Researcher: The target is a DUF493 domain-containing protein from Campylobacterales, possibly a single domain of it: MIDLSKETLALNYPCTWIYKLVCHHEKDIKEIVVDVLKTREHSVKESKTSSKGKYKSYSLELLVHNEDDRKELYKLLSDHEHIKMII

The starting antibody Fv, numbered sequentially along each chain, is: VH: EVQLVESGGGVVQPGGSLRLSCVASGFTFSDASFNWVRQAPGKGLEWVAFVGIFAGVEYYAESVRGRFTISRDDSKNTVFLQMDSLRPEDTAIYYCAKLYFEIDDDGLIIGLAHWGQGTLVTVSS VL: QSALTQPASVSGSPGQSITISCTGTTSDVRDFDDVSWYQQHPGKAPKAIIFDDSVRPSGISNRFSGSKFGNTASLTISGLQAEDEADYYCAALGKFPYWLFGGGTKVTVL

Predicted complex (target, then binder):
Amino acid sequence: MIDLSKETLALNYPCTWIYKLVCHHEKDIKEIVVDVLKTREHSVKESKTSSKGKYKSYSLELLVHNEDDRKELYKLLSDHEHIKMII
Amino acid sequence: EVQLVESGGGVVQPGGSLRLSCVASGFTFSDASFNWVRQAPGKGLEWVAFVGIFAGVEYYAESVRGRFTISRDDSKNTVFLQMDSLRPEDTAIYYCAKLYFEIDDDGLIIGLAHWGQGTLVTVSS
Amino acid sequence: QSALTQPASVSGSPGQSITISCTGTTSDVRDFDDVSWYQQHPGKAPKAIIFDDSVRPSGISNRFSGSKFGNTASLTISGLQAEDEADYYCAALGKFPYWLFGGGTKVTVL
């Protein structure tokens, strides 16, 4: 039996990646995502709202071209003033 | 049981280097994010650095940016802090702390849930 | 200066209640939403006692309670005991993952 659970899976680029974003409910996620992605194709779906309604989480899905692209996008999203955190 | 054990502290002259280690157990290491927090003698807590679950996700306090490098080796369940160009004001106990967060129907819960016992770094002539 | 202001010390007698304040000194009070509290006995590592302004982790006595109004968070210790003599730190996130700590409050049990 080959134990694939012990191998580190490398991503095959380009691939679809999902970032889970948390921001305050009053912020416009579409505006935030356009600030970072400009014209890159993507989709955004709301995932969860906290019970107090103060935060919302979103799933941002898009094609990433290589590992540097994925890491750079993470940092750009994480550094955005209206992103509370990335899960 | 979550455990974090720091090591690598010692006495070093200004301008010197040290590498701290934090060996973790009792949870899935690859799912966790970690912080270094330091405490100068007789002083309060100061956040130093953060490493996330993805490679290349590292953040630093302004006071250490460019001199310290946080990293992780998931195969060894270990977080590192490489400290270069050390200054007397870097003298402190350095703690490794595991981030906890949760988003659910009860809200956002975030904090430094688990701490190691710390390792002492002394920078003096 | 510390971004979070705490009194340097608070004292009380056994059985009394004490309250430690933590006031945000940053320009953006909205980032002062997720206050956590840490207890540190002399020579020991910090221990998390409150998350999310008021949530106690498992194993933390219900004598510890937290609250927040505006830019001020409060930790209340009821039924003060000798073991509560320690330093207490509030913490909040400014921009994730940047943690801000208060200067600490030394609690003395008379």

Modeller: Every structure and effect on binding here comes from computation, not experiment.

Researcher: The first trial is VH F101L/G107L in CDR-H3 with VL R30K in CDR-L1. VH F101 rests on target M85 and I87, VH G107 grazes S50 and S51, and VL R30 has no stable partner. Claim: variant and starting design have similar predicted binding. True or false?

Modeller: True, so the start remains the baseline. VH L101 keeps M85 but loses I87, while VL D31 gains a salt bridge to target K84, perhaps compensating.

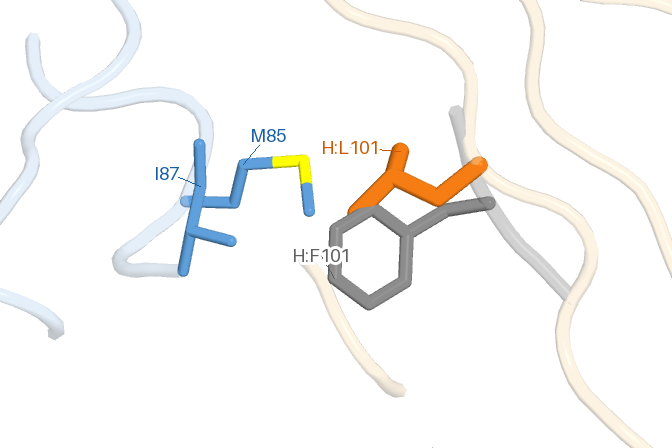
VH F101L near target M85 and I87, with the old side chain gray, the new one orange and target residues blue. Only one of the repeated predictions is pictured each time, with dashes for its possible hydrogen bonds; the discussion ignores those that don't recur across predictions.

Researcher: VH I103, in CDR-H3, touches target I87 and hydrogen-bonds through its backbone to K48. VL D34, in CDR-L1, bonds to Y55 and K84; VL K95, in CDR-L3, to the backbone of S78, H80 and I83. Could VH I103L with VL D34K/K95T weaken predicted binding?

Modeller: Yes, it likely does, and no reliable pose emerges. Placing lysine opposite target K84 may be repulsive, though any of these replacements could contribute.

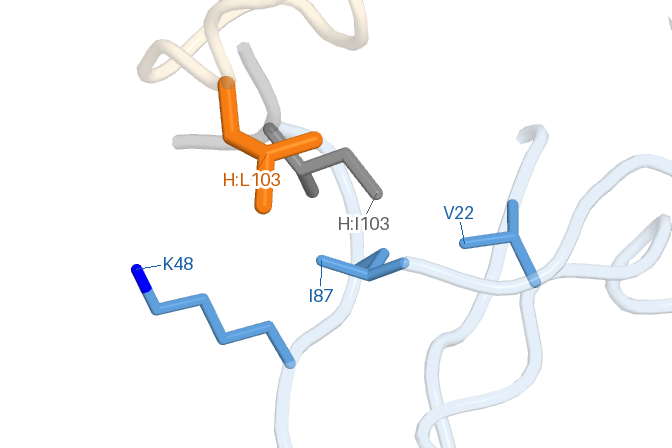
VH I103L overlaid on the baseline pose, near target V22, K48 and I87.

Researcher: Starting from those same contacts, does VH I103F with VL D34E send predicted binding up, down or flat?

Modeller: Up, making this the baseline. VH F103 lies against target V22, K48, S50, Y55 and S57, while VL E34 preserves the aspartate's bonds. The broader ring probably fills this surface better.

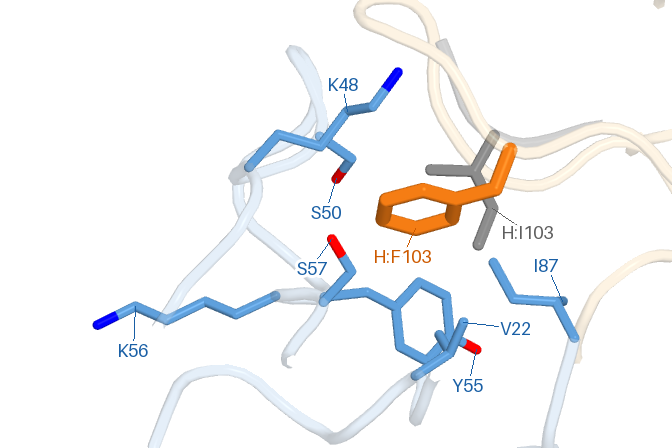
VH I103F among target V22, K48, S50, Y55 and S57.

Researcher: Next is VL K95S/F96V in CDR-L3, where the lysine bonds to the target backbone and the phenylalanine touches M85. Is it true that modelled binding stays about equal?

Modeller: False; it is far worse, with no dependable pose. Shortening both side chains plausibly removes polar anchoring and hydrophobic cover together.

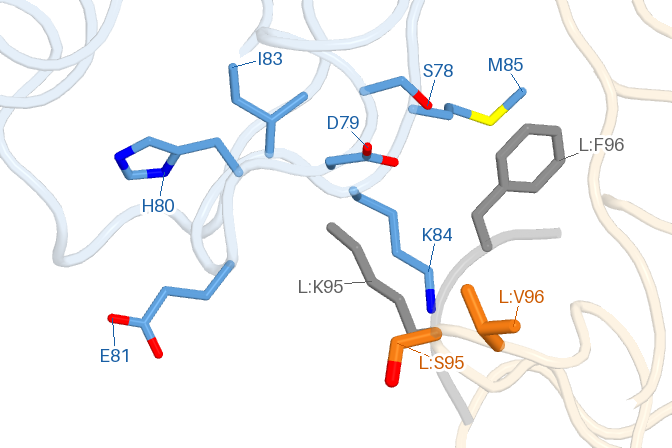
VL K95S/F96V overlaid on the baseline pose, near target S78, H80, I83 and M85.

Researcher: In CDR-H2, VH F54 contacts target W17, R70, K71 and Y74, while VH Y59 leans on K75 and hydrogen-bonds to S78 and D79. VH D104, in CDR-H3, skims K48 and S50. Could VH F54R/Y59N/D104Q weaken the predicted interaction?

Modeller: Yes, it likely does, and the pose moves. VH R54 retains only W17, and VH N59 just brushes Y74. Losing both rings may loosen the hold on the target helix.

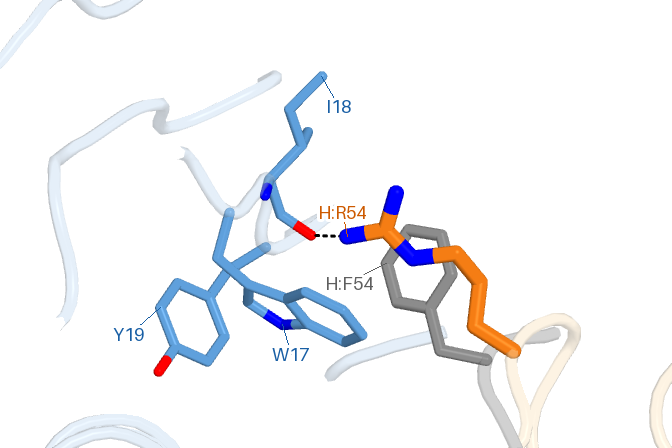
VH F54R near target W17, I18 and Y19, with the old binder overlaid on the new pose.

Researcher: VH Y59K replaces that same tyrosine, alongside VL L93Y at a CDR-L3 residue grazing target K84. Up, down or flat for predicted binding?

Modeller: Down. VH K59 forms a salt bridge with target D79 and VL Y93 meets K84, but the K75 packing and S78 bond disappear. An exposed charge pair may be poor compensation.

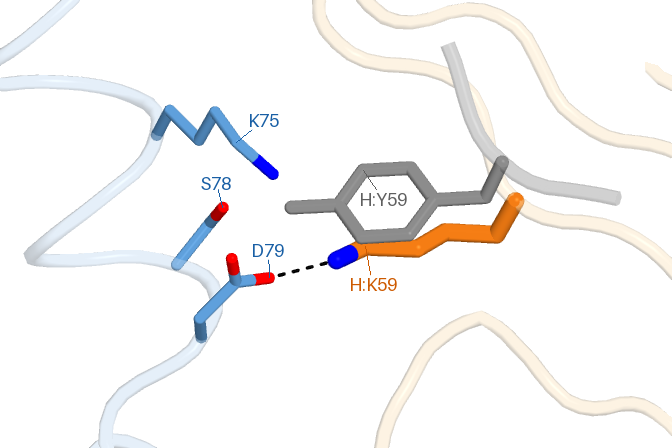
VH Y59K beside target K75, S78 and D79.

Researcher: In CDR-H3, VH F101 covers target M85 and I87, and VH L108 touches Y55, K84 and M85. Claim: VH F101R/L108Y leaves predicted binding about equal.

Modeller: False; it falls sharply, and the pose becomes uncertain. Arginine may suit this hydrophobic patch badly, or tyrosine may crowd it.

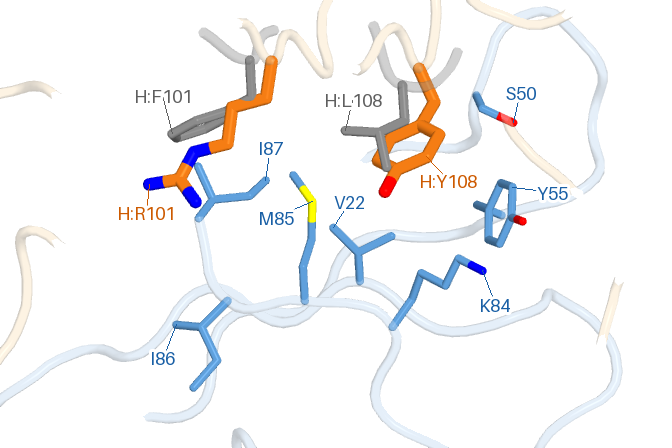
VH F101R/L108Y with target Y55, K84, M85 and I87.

Researcher: VH Y59F/L108V alters the S78-bonding tyrosine and that leucine. It comes with VL D33S, at a CDR-L1 aspartate paired with target K54. Could predicted binding weaken?

Modeller: Yes, it likely does. VH F59 touches Y74 but lacks a hydrogen-bonding hydroxyl, VH V108 keeps only Y55, and VL S33 trades its salt bridge for a hydrogen bond to K84. Each loss could matter.

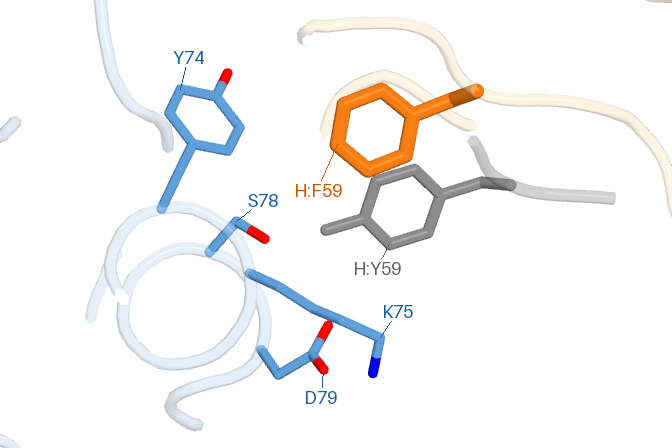
VH Y59F with target Y74, K75, S78 and D79.

Researcher: VL K95T/F96Y changes the backbone-bonding lysine and the ring on target M85. Is predicted binding up, down or flat?

Modeller: Down, without a trustworthy pose. Threonine probably cannot match lysine's reach, although the added hydroxyl next door might also contribute.

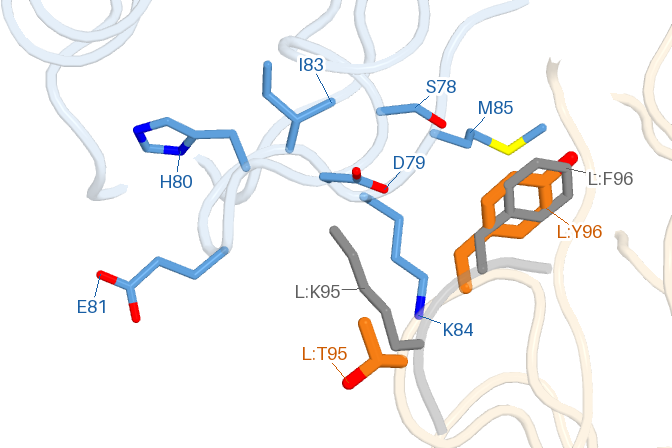
VL K95T/F96Y near target S78, D79, H80, I83 and M85.

Researcher: VH V57, in CDR-H2, touches target Y74, and VH G107 grazes S50. True or false: VH V57D/G107E is expected to bind about like the baseline?

Modeller: True, and the baseline stays. VH D57 adds a hydrogen bond to Y74, while VH E107 only skims G53 and K54. Contacts gained and lost elsewhere may cancel.

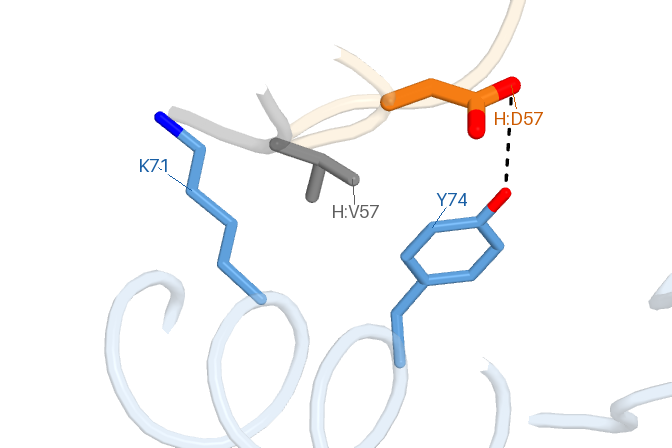
VH V57D beside target K71 and Y74.

Researcher: VH I110, in CDR-H3, and VL F96 both touch target M85. Could VH I110L with VL F96W weaken predicted binding?

Modeller: Unlikely; it should strengthen it, and this becomes the baseline. Both retain M85, and VL W96 also reaches Y74, S78 and I86, hydrogen-bonding to Y74. The larger indole, spanning helix and strand, is the likelier contributor, though it is not isolated.

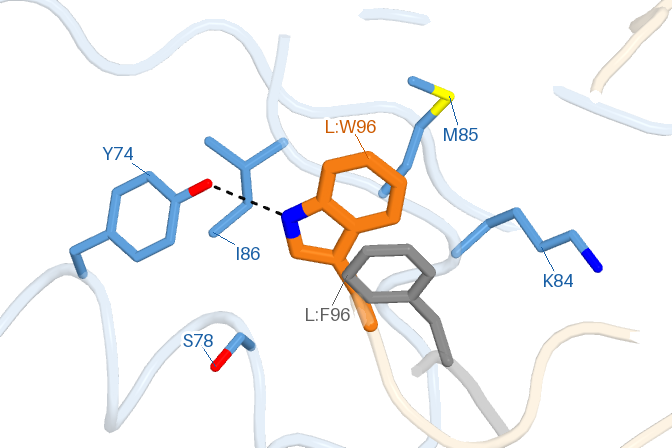
VL F96W among target Y74, S78, M85 and I86.

Researcher: VH Y59 now contacts target Y74, K75 and S78, and VL D33 pairs with K54. Up, down or flat in the predictions for VH Y59E with VL D33Y?

Modeller: Down. VH E59 gains a salt bridge to K75 but gives up Y74 and S78, while VL Y33 touches K54 without complementing its charge. The original ring and acid seem better placed.

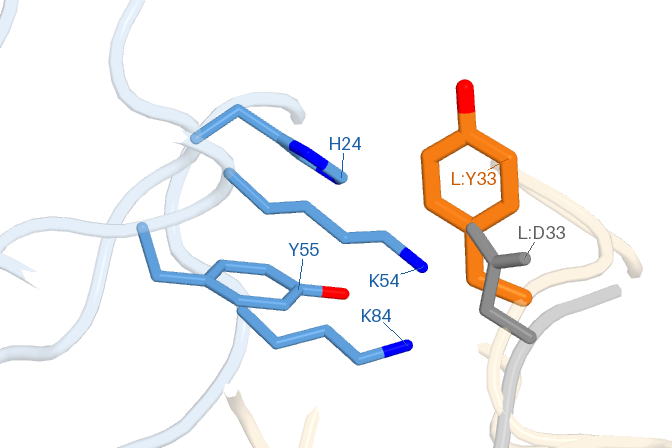
VL D33Y near target H24, K54, Y55 and K84.

Researcher: VH F54 rests on target W17, and VL E34 engages K54, Y55 and K84. Claim: VH F54Y with VL E34D leaves modelled binding about equal.

Modeller: True, so neither is kept. VH Y54 still meets W17, and VL D34 holds Y55 and K84 while losing K54. Either acid seems adequate, suggesting that VH F103 drove the earlier gain.

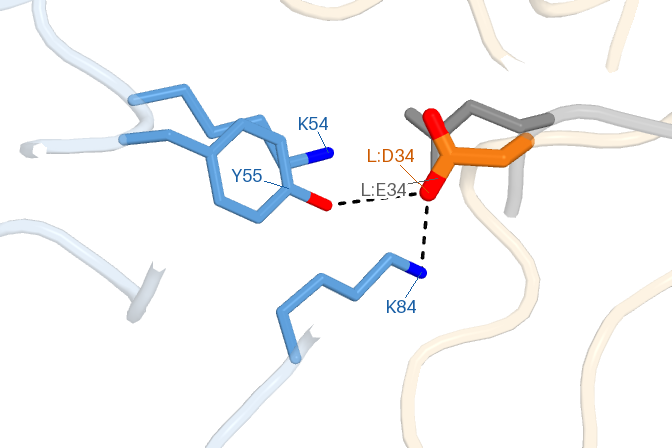
VL E34D with target K54, Y55 and K84.

Researcher: VH A55, in CDR-H2, grazes target R70 and K71; VH F101 covers M85 and I87; and VH D105, in CDR-H3, makes backbone bonds along S50 to K52. Could VH A55I/F101Y/D105E weaken predicted binding?

Modeller: Unlikely; it should strengthen it, giving a new baseline. VH I55 bonds through its backbone to R70, VH Y101 keeps the same partners, and VH E105 holds only S51. VH F54 gains Y19 and Y74, so better seating of CDR-H2 may explain it.

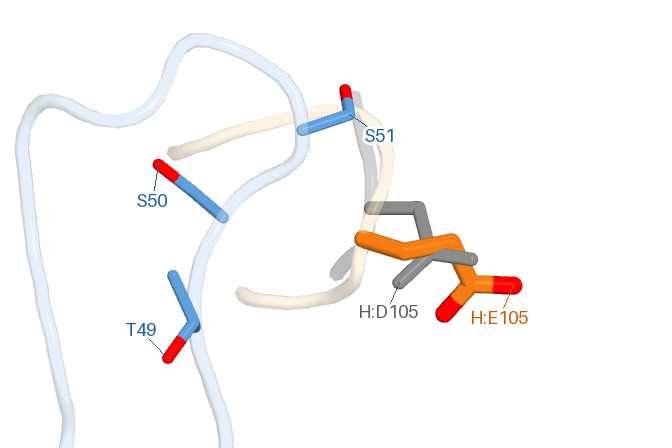
VH D105E beside target T49, S50 and S51.

Researcher: VH S33N/I53K/I109R changes a residue in each VH CDR, none with a lasting target contact. Is predicted binding up, down or flat?

Modeller: Up, and all three join the baseline. Only VH K53 even grazes the target, at I87, and VH F54 loses some packing. The contacts do not explain this gain.

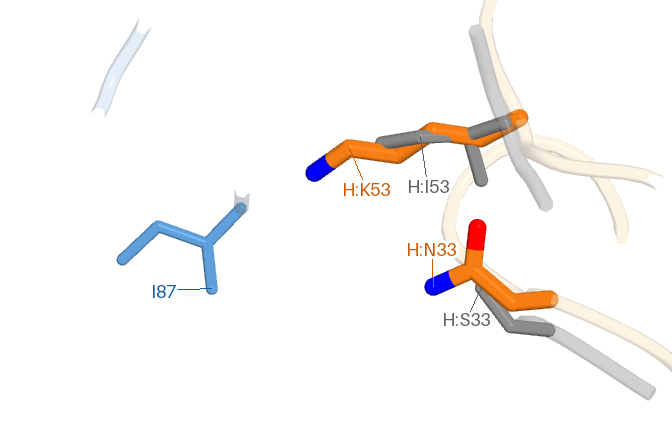
VH S33N/I53K with target I87.

Researcher: VH G52, in CDR-H2, and VL G94, in CDR-L3, have no stable target partners. VL D31, in CDR-L1, bonds to H24, Y55 and K84. True or false: VH G52A with VL D31L/G94P gives about equal predicted binding?

Modeller: False; it is better and becomes the baseline. VH A52 meets target Y74, and its neighbours gain contacts with R70 and K71. Neither VL replacement holds the target. Replacing glycines may stiffen the loops enough to outweigh the aspartate's lost bonds.

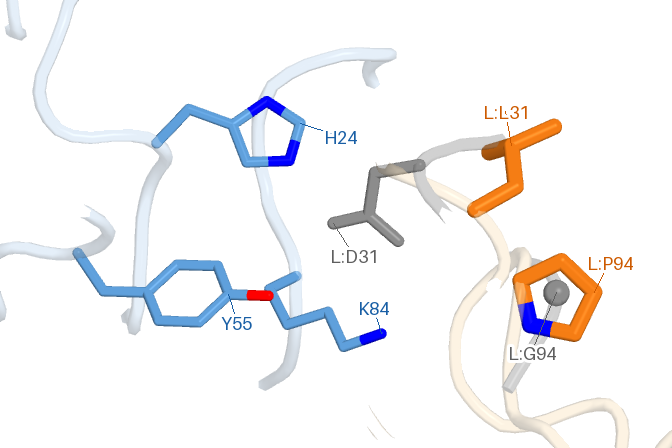
VL D31L/G94P near target H24, Y55 and K84.

Researcher: VH Y101 covers target M85 and I87, and VH L108 touches Y55, K84 and M85. Could VH Y101S/L108F weaken predicted binding?

Modeller: Yes, it likely does. VH F108 keeps the leucine's partners, but VH S101 loses I87, and CDR-H2 contacts rearrange. Leucine also lost I87 without an evident net cost, so serine's small size and polarity, or the bulkier VH F108, may be responsible.

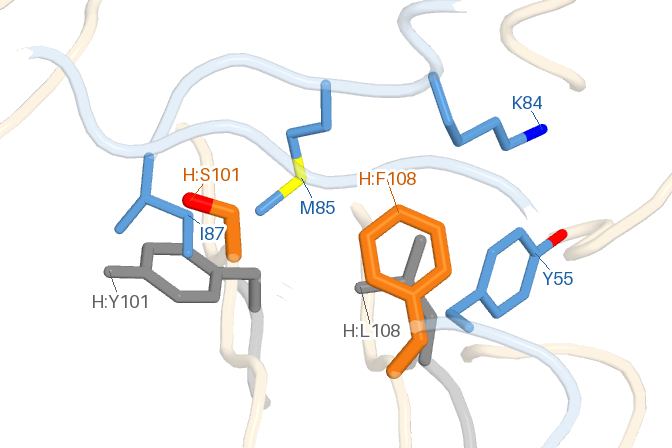
VH Y101S/L108F with target Y55, K84, M85 and I87.

Researcher: Which design is best overall?

Modeller: The baseline carrying VH S33N/G52A/I53K/A55I/F101Y/I103F/D105E/I109R/I110L and VL D31L/D34E/G94P/F96W. It has a confidently modelled interface and is predicted to bind far better than the start: VH: EVQLVESGGGVVQPGGSLRLSCVASGFTFSDANFNWVRQAPGKGLEWVAFVAKFIGVEYYAESVRGRFTISRDDSKNTVFLQMDSLRPEDTAIYYCAKLYYEFDEDGLRLGLAHWGQGTLVTVSS VL: QSALTQPASVSGSPGQSITISCTGTTSDVRLFDEVSWYQQHPGKAPKAIIFDDSVRPSGISNRFSGSKFGNTASLTISGLQAEDEADYYCAALPKWPYWLFGGGTKVTVL

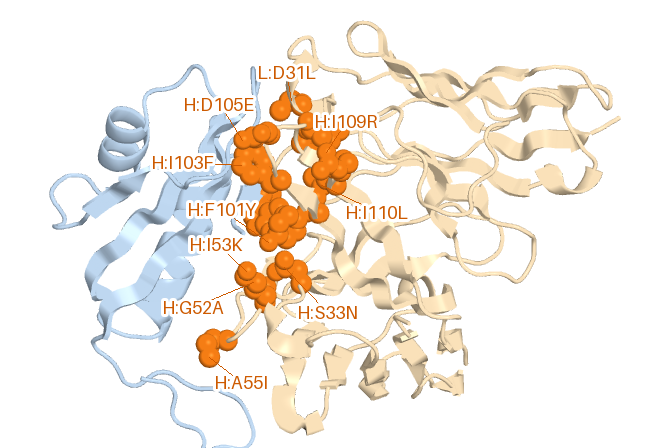
The final complex, with the target pale blue, the binder pale orange and side chains differing from the start as orange spheres.

Researcher: What does this target want from a binder?

Modeller: The predictions favor hydrophobic cover over target M85 and I87, supplied by a ring at VH 101 and leucines at VH 108 and 110. They also favor broad aromatics: VH F103 against V22 and Y55, and VL W96 between Y74 and I86.

Along the target helix, they favor VH Y59, whose ring packs on Y74 and K75 while its hydroxyl bonds to S78. Nearby, a ring at VH 54 meets W17, and VH I55 covers L9, L11 and R70. Acids at VL 33 and 34 complement target K54 and K84, and VL K95 ends up paired with D79.

Replacing VH Y59 or VL K95, shrinking VL 96, and putting positive charge at VH 54, VH 101 or VL 34 all accompany weaker predicted binding. These replacements always come with others, so individual effects remain inferences, but the predictions favor keeping well-seated rings over trading them for new salt bridges.